Q: The target is ribosome-binding factor A from an Acidobacteriota bacterium: MLMPAPPHRHERLSDQVRDEVAELVAAELKDPRIGLATVTGVELSPDYRHVLALVTVLGEAEEQKRTLEGLESAAGFVAHELARRLRLRRMPEVVFALDRDAQEAERVDALLREMKGKP

The starting binder is a nanobody: QVQLQESGGGLVQAGGSLRLSCAASGRISFIYIMGWYRQAPGKERELVATIYTSGRTNYADSVRGRFTIARDNAKNTVYLQMNSLNPEDTAVYYCNAREFDFKRRKPYSYWGQGTQVTVSS

In silico complex, binder last:
């Protein structure tokens, strides 16, 4: 007897969308306001009309704000590319937001690496 | 706004199991993360487990392999199956939900009142 597999169309689509958004942010967006941003995940609304793209952004608050502004201005391009690449029937609205838990964890990890580098 | 109601806590012997539940009610937009945190006396509140609508999960190292988080997205309800409990798991367990309002473009965070879990030797 095969193990119960909980594959959900929602979960699979979420993974596909995450991969595409991450690739677009890493390689395709050319807005100079966008600093070092990493997509940590995406969450799809139940009706699939919205994509919440969670990011961490390197830098202080002002750089984070500038990067989010650049990502927001690119959201239409990202939505268009998602619909094209994944052959979606409707173009979703993409919203970028800071992943504050992941952002804080990255800051703590950086501090710990600095402490180990100072014997 | 959003109200969270935990259930399932109690007293259990070491090695035993408990299942916690938490249901969200009220005016709900999009709860994209639900999870459990715990706080033992004299300690800071710490993450136990979270689960995203995408199905992604995150566990504290201390509970990995013993606890399983699951959610029902349609019911905005999260569950925590706790197996192989030991006295170090004794704490107040808090449900947390993080909501994103697409109209306001703002996240919101909500906490339950907590449920006591006590593991005796």
């Amino acid at each position: 007897m095969l193990m119960p597999a909980p594959p959900h169309r929602h979960e699979r689509l979420s993974d596909q969308v995450r991969d595409e958004v991450a690739e677009l942010v890493a390689a395709e967006l050319k807005d100079p306001r966008i600093g070092l941003a990493t997509v940590t995940g995406v969450e799809l609304s139940p009706d699939y009309r919205h994509v919440l793209a969670l990011v961490t952004v390197l830098g202080e608050a002002e750089e984070q704000k500038r990067t989010l502004e650049g990502l927001e201005s690119a959201a239409g391009f990202v939505a268009h590319e998602l619909a094209r690449r994944l052959r979606l029937r409707r173009m979703p609205e993409v919203v970028f937001a800071l992943d504050r838990d992941a952002q804080e964890a990255e800051r703590v990890d950086a501090l710990l690496r600095e402490m180990k580098g100072k014997p | 706004q959003v109200q969270l109601q935990e259930s399932g806590g109690g007293l259990v012997q070491a090695g035993g199991s408990l299942r916690l539940s938490c249901a969200a009610s009220g005016r709900i937009s999009f709860i994209y993360i639900m999870g459990w945190y715990r706080q033992a006396p004299g300690k800071e509140r710490e993450l136990v487990a979270t689960i995203y609508t995408s199905g992604r999960t995150n566990y504290a190292d201390s509970v990995r392999g013993r606890f399983t988080i699951a959610r029902d997205n349609a019911k905005n309800t999260v569950y925590l199956q706790m197996n192989s409990l030991n006295p170090e798991d004794t704490a107040v367990y808090y449900c947390n939900a993080r909501e994103f309002d697409f109209k306001r473009r703002k996240p919101y965070s909500y906490w339950g009142q907590g449920t006591q879990v006590t593991v005796s030797s």

How does it sit?

A: All structures and binding effects here come from prediction rather than laboratory tests. Numbering is sequential along each chain, not by an antibody scheme.

The binder's Phe30, Tyr32, Tyr52, Phe100 and Phe102 cover a patch of target strands that includes Leu52, Leu54 and Val95. In CDR2, Thr53, Ser54 and Arg56 converge on target Glu43. In CDR3, Arg98 pairs with target Asp101, and Arg105 with target Glu72 and Glu93.

Q: Is binding gained or reduced with R56Y?

A: Greatly reduced, in the prediction. Arg56 forms a salt bridge with target Glu43 and a hydrogen bond to the backbone of target Thr40. Uncharged tyrosine keeps neither and only grazes target Arg18.

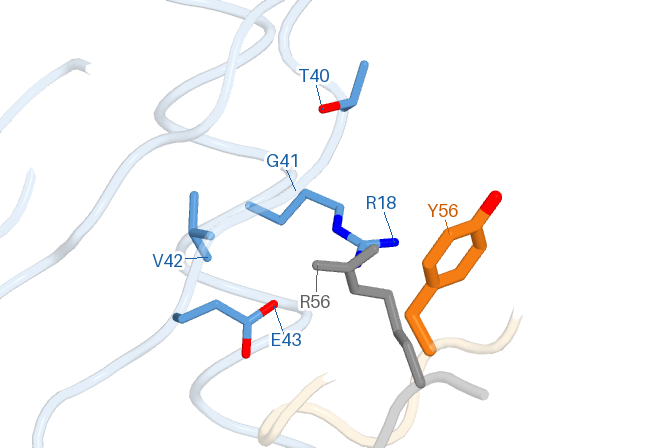
R56Y beside target Arg18, Thr40 and Glu43, with the old side chain gray, the new one orange and the target's residues blue. Only one of the repeated predictions is pictured each time, with dashes for its possible hydrogen bonds; the text goes by what most predictions agree on, which may be fewer bonds.

Q: With F30Y, Y52G, F100L and F102V, is binding tightened or loosened?

A: Much loosened, by the look of the model, which finds no reliable pose. Three rings covering the target's strands shrink or vanish, probably leaving too little nonpolar contact, though no single mutation can be blamed.

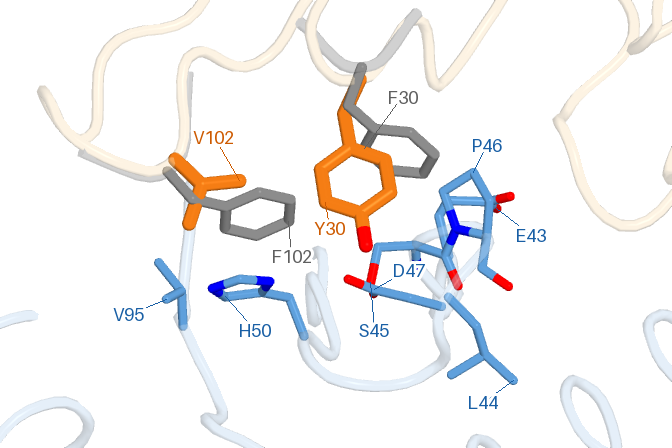
F30Y and F102V, overlaid on the earlier pose, near target Pro46, His50 and Val95.

Q: Are Y52E, S54D, R56E and F102P bad news for binding?

A: Yes, predicted binding suffers badly, and the placement becomes uncertain. Three acids replace residues that contact target Glu43, plausibly repelling it, while proline removes the ring lying against target His50, Leu52 and Val95.

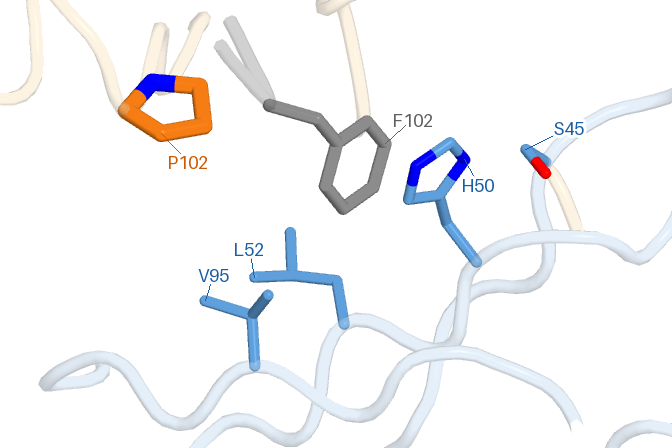
F102P, overlaid on the earlier pose, near target His50, Leu52 and Val95.

Q: Is combining F30R, Y32W, F102Q and R105P harmful or helpful to the complex?

A: Very harmful, as modelled, with no dependable pose. Two packing phenylalanines turn polar, Tyr32 grows bulkier, and proline cannot make Arg105's salt bridges. Their separate effects are unknown.

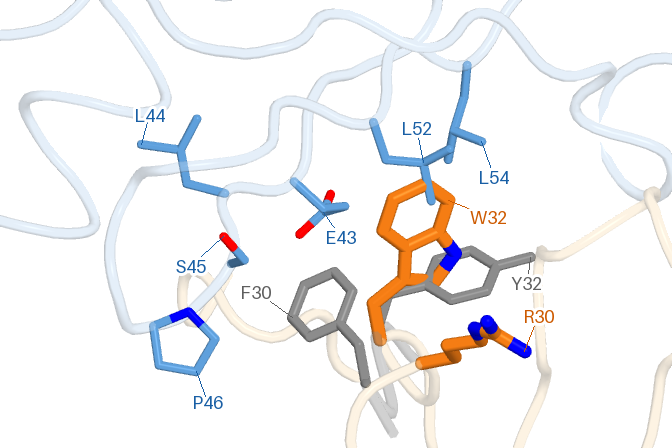
Y32W and F30R, overlaid on the earlier pose, near target Glu43, Pro46 and Leu54.

Q: Does F30W hurt binding?

A: Yes, it is predicted to hurt a lot. Phe30, in CDR1, rests on the target from Glu43 to Pro46. Tryptophan keeps those contacts and reaches target Leu52, but the binder's Phe102 loses touch with that leucine. The larger ring may crowd its neighbor.

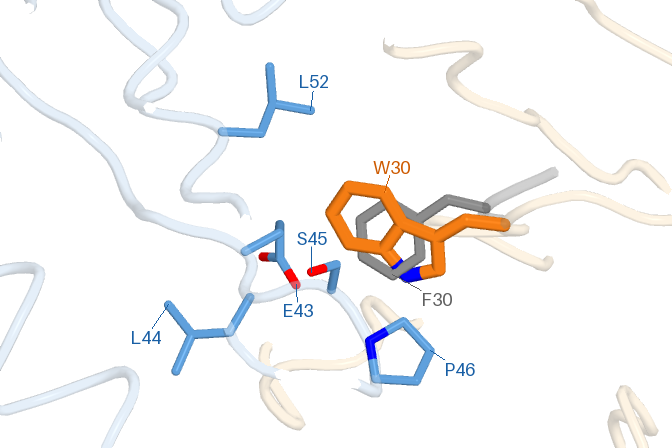
F30W beside target Glu43 through Pro46 and Leu52.

Q: Is binding gained or reduced with Y52G, G55N, R56N and R105L?

A: Sharply reduced, the model says. The pose shifts: Asn55 hydrogen-bonds to target Glu11, Ser54 leans against that glutamate, and Leu105 meets target Val95. These apparently cannot replace Tyr52's packing, both arginines' salt bridges and Ser54's hydrogen bonds to target Glu43.

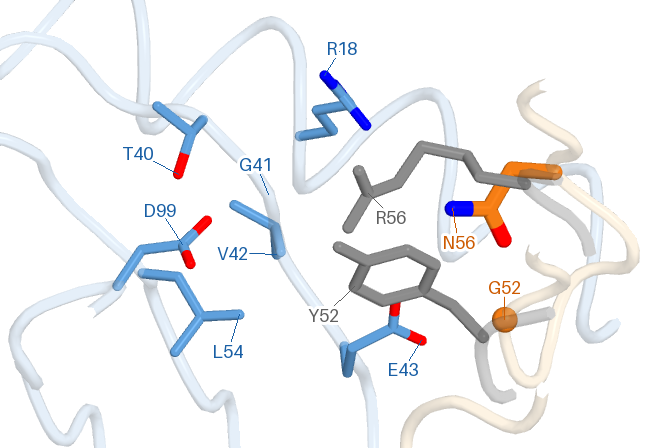
R56N and Y52G near target Arg18, Glu43 and Leu54.

Q: With P107E, is binding tightened or loosened?

A: Tightened, going by the prediction. Pro107, in CDR3, has no lasting target contact, whereas glutamate forms a salt bridge with target Arg100. Tyr52 also gains a hydrogen bond to target Asp99. Adding a charge pair without sacrificing a contact likely explains the gain. This candidate becomes the running best, and P107E carries forward.

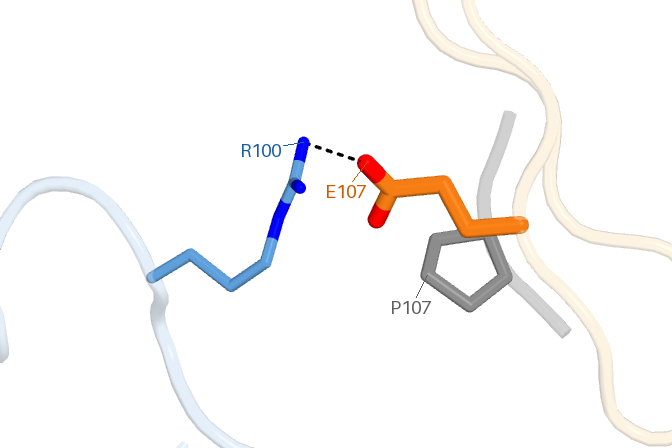
P107E beside target Arg100.

Q: Are Y32R, F100L, R105M and E107Q bad news?

A: Yes, expected binding falls far below the running best, and no convincing pose emerges. The rings over target Leu52 are replaced at two positions, and neutral side chains at 105 and 107 cannot form salt bridges. Any of these could contribute.

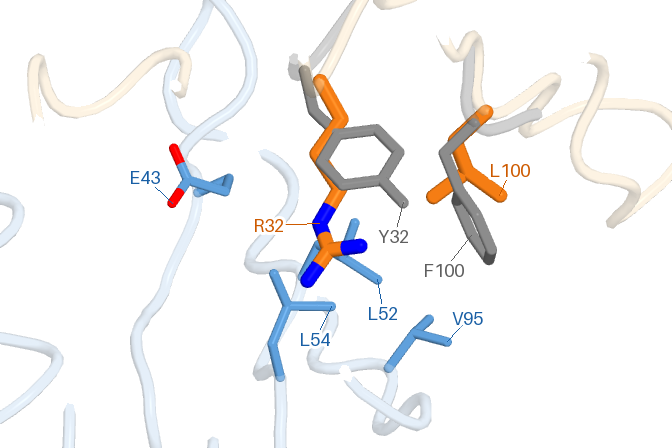
Y32R and F100L, overlaid on the earlier pose, near target Leu52, Leu54 and Val95.

Q: Is S109D harmful or helpful?

A: Neither; it is modelled as roughly neutral. Ser109 makes no regular contact, and aspartate adds a salt bridge to target Arg100, while Tyr52 loses its bond to target Asp99. With Glu107 already pairing with that arginine, a second acid may be redundant. The mutation is not kept.

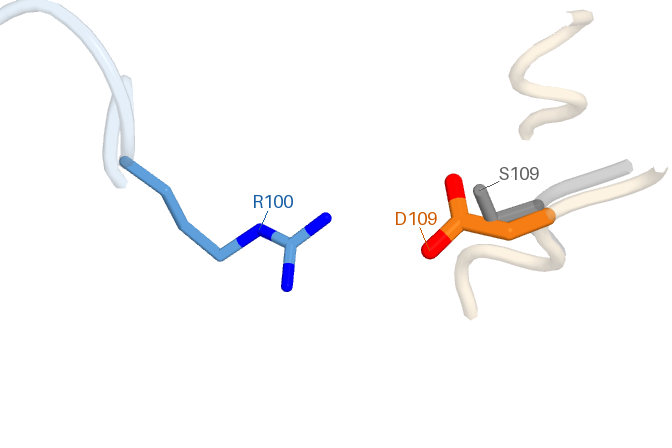
S109D beside target Arg100.

Q: Does F30N hurt binding?

A: Yes, severely, in the prediction. Small, polar asparagine loses Phe30's hold on the target, and the pose moves. Thr53 loses a hydrogen bond and Arg56 its salt bridge to target Glu43, suggesting that the ring also helps position CDR2.

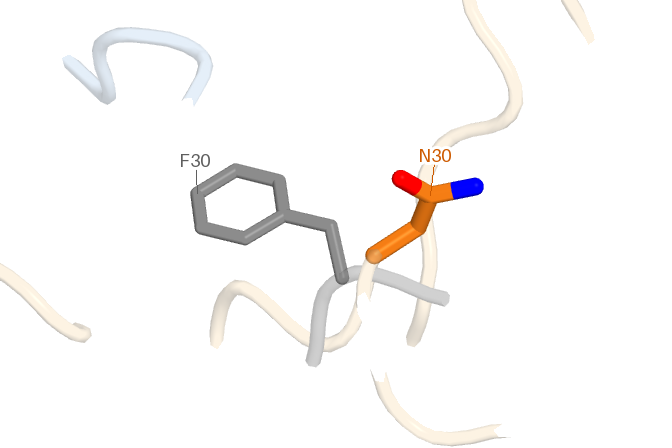
F30N with the old binder overlaid on the new pose, and no target residue near enough to draw.

Q: Is binding gained or reduced with S54D?

A: Heavily reduced, as computed. Ser54 hydrogen-bonds to target Glu43 through both backbone and side chain. Aspartate loses those bonds and brings a negative charge close to the glutamate, so repulsion is a likely contributor.

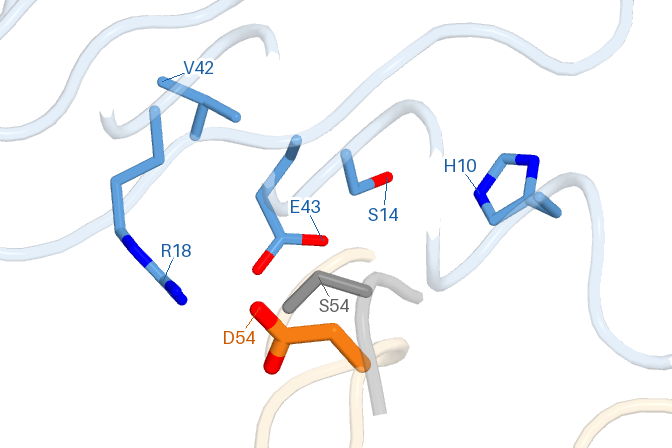
S54D near target Ser14, Arg18 and Glu43.

Q: With Y52L, is binding tightened or loosened?

A: Considerably loosened, by the model's account. Leucine still touches target Glu43 but loses tyrosine's contact with target Leu54 and its hydrogen bond to target Asp99. The binder's Arg56 also gives up a salt bridge it has with that aspartate and sits near target Arg18, a like charge.

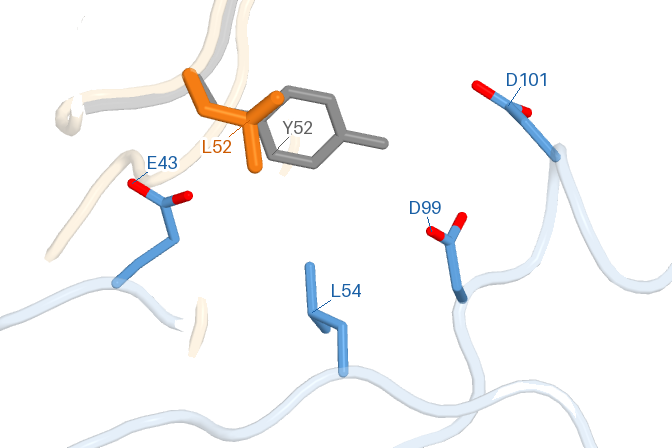
Y52L near target Glu43, Leu54 and Asp99.

Q: Are S54D, R98K, F102L and R105H bad news?

A: Yes, predicted binding drops steeply, with no trustworthy pose. S54D is costly even alone. Here Phe102's ring also goes, and shorter side chains replace two arginines that pair with target acids.

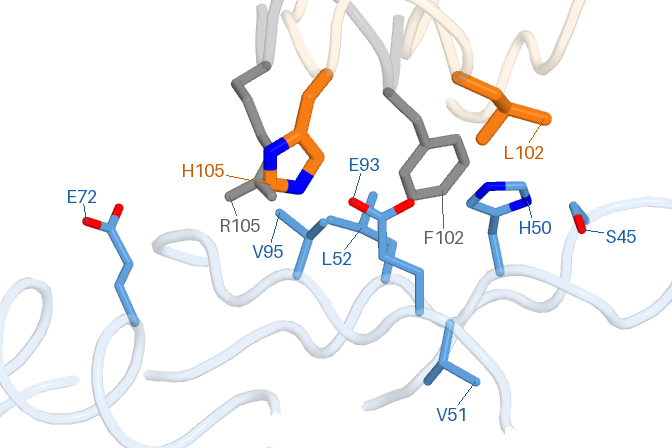
F102L and R105H near target His50, Leu52, Glu72 and Glu93.

Q: Is Y52F harmful or helpful?

A: Neither; the prediction is about level. Phenylalanine drops the hydrogen bond to target Asp99 but still lies against target Glu43 and Leu54. Compared with Y52L, this suggests that the ring matters more than the hydroxyl. The running best keeps tyrosine.

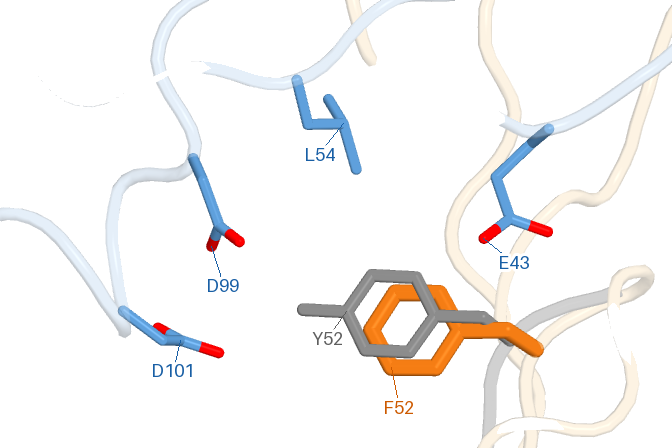
Y52F near target Glu43, Leu54 and Asp99.

Q: Do F30Q, T53D, R98Y and R105Y hurt binding?

A: Yes, the modelled loss is large, and the pose is unresolved. Position 30 loses its ring, an acid replaces the threonine bonded to target Glu43, and two salt-bridging arginines become neutral. The damage cannot be divided among them.

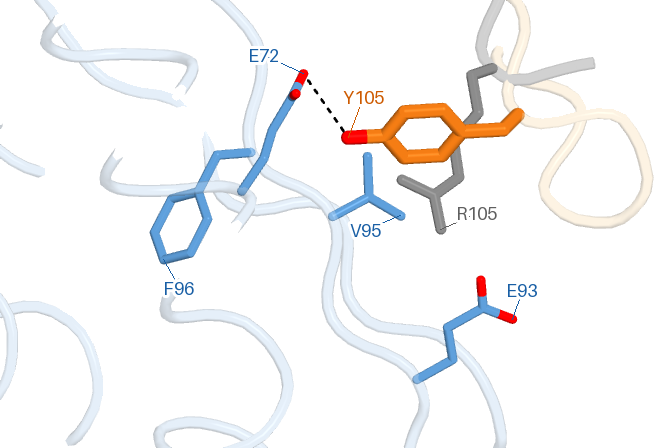
R105Y near target Glu72, Glu93 and Val95.

Q: Is binding gained or reduced with S54N?

A: Markedly reduced, in the prediction. Asparagine only brushes target Val42 and Glu43, losing serine's hydrogen bonds, and Arg56's bridge to that glutamate goes too. Since a neutral replacement also fares poorly, serine's small size and bonding geometry probably matter.

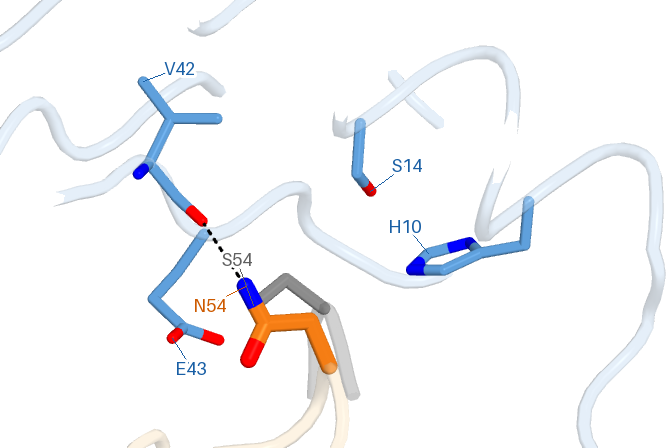
S54N near target Ser14, Val42 and Glu43.

Q: With S29N, I33V, T57I and E99D, is binding tightened or loosened?

A: Tightened, the model indicates. None of the new residues contacts the target consistently, and of the old ones only Ile33 skims it, at Asp101. Tyr52's hydrogen bond moves from target Asp99 to Asp101, and Arg56 loses its bridge to target Glu43. These contacts do not explain the gain, and no one mutation can take credit. All four join the running best.

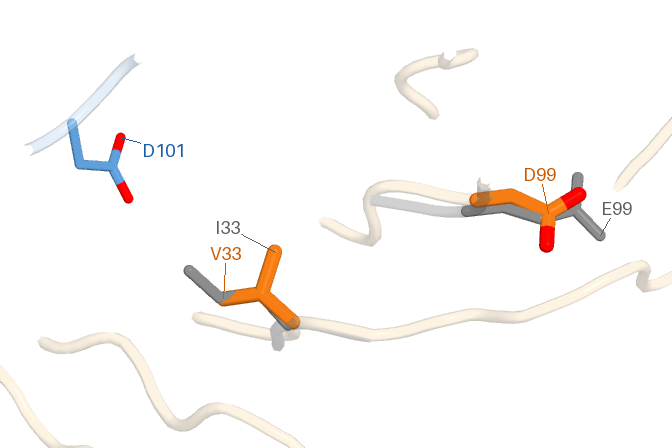
I33V and E99D near target Asp101.

Q: Which design is best overall?

A: The one carrying S29N, I33V, T57I, E99D and P107E, predicted to bind far better than the start, with a confidently modelled interface: QVQLQESGGGLVQAGGSLRLSCAASGRINFIYVMGWYRQAPGKERELVATIYTSGRINYADSVRGRFTIARDNAKNTVYLQMNSLNPEDTAVYYCNARDFDFKRRKEYSYWGQGTQVTVSS

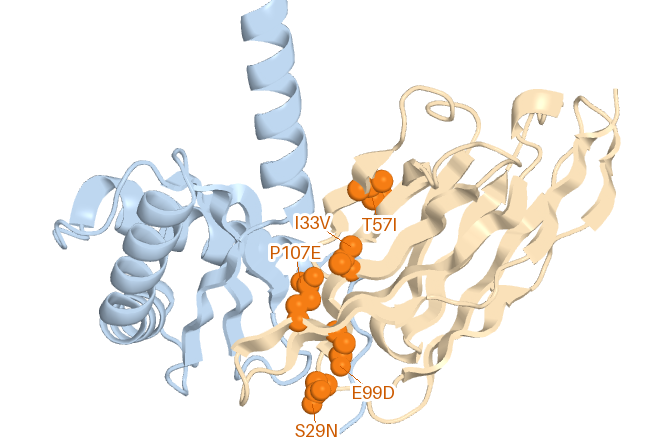
The final complex, with the target pale blue, the binder pale orange and side chains that differ from the start as orange spheres.

Q: What does this target want from a binder?

A: The predictions favor aromatic cover over the target's strands and the adjoining loop. Binder position 30 prefers phenylalanine to tryptophan or asparagine, and 52 accepts tyrosine or phenylalanine. Tyr32, Phe100 and Phe102 cover target Leu52 and its neighbors, though they change only in combinations, so their individual importance is less certain.

Target Glu43 is best met by small hydrogen-bond donors, the binder's Thr53 and Ser54. Around this core, the predictions favor complementary charges: binder Arg56 with target Asp99 in the final design, Arg98 with target Asp101, Arg105 with target Glu72 and Glu93, and Glu107 with target Arg100.

They disfavor an acid beside target Glu43, asparagine at binder position 54, leucine at 52, tyrosine at 56, and replacing several contacting residues at once. A second acid for target Arg100 brings no clear predicted benefit.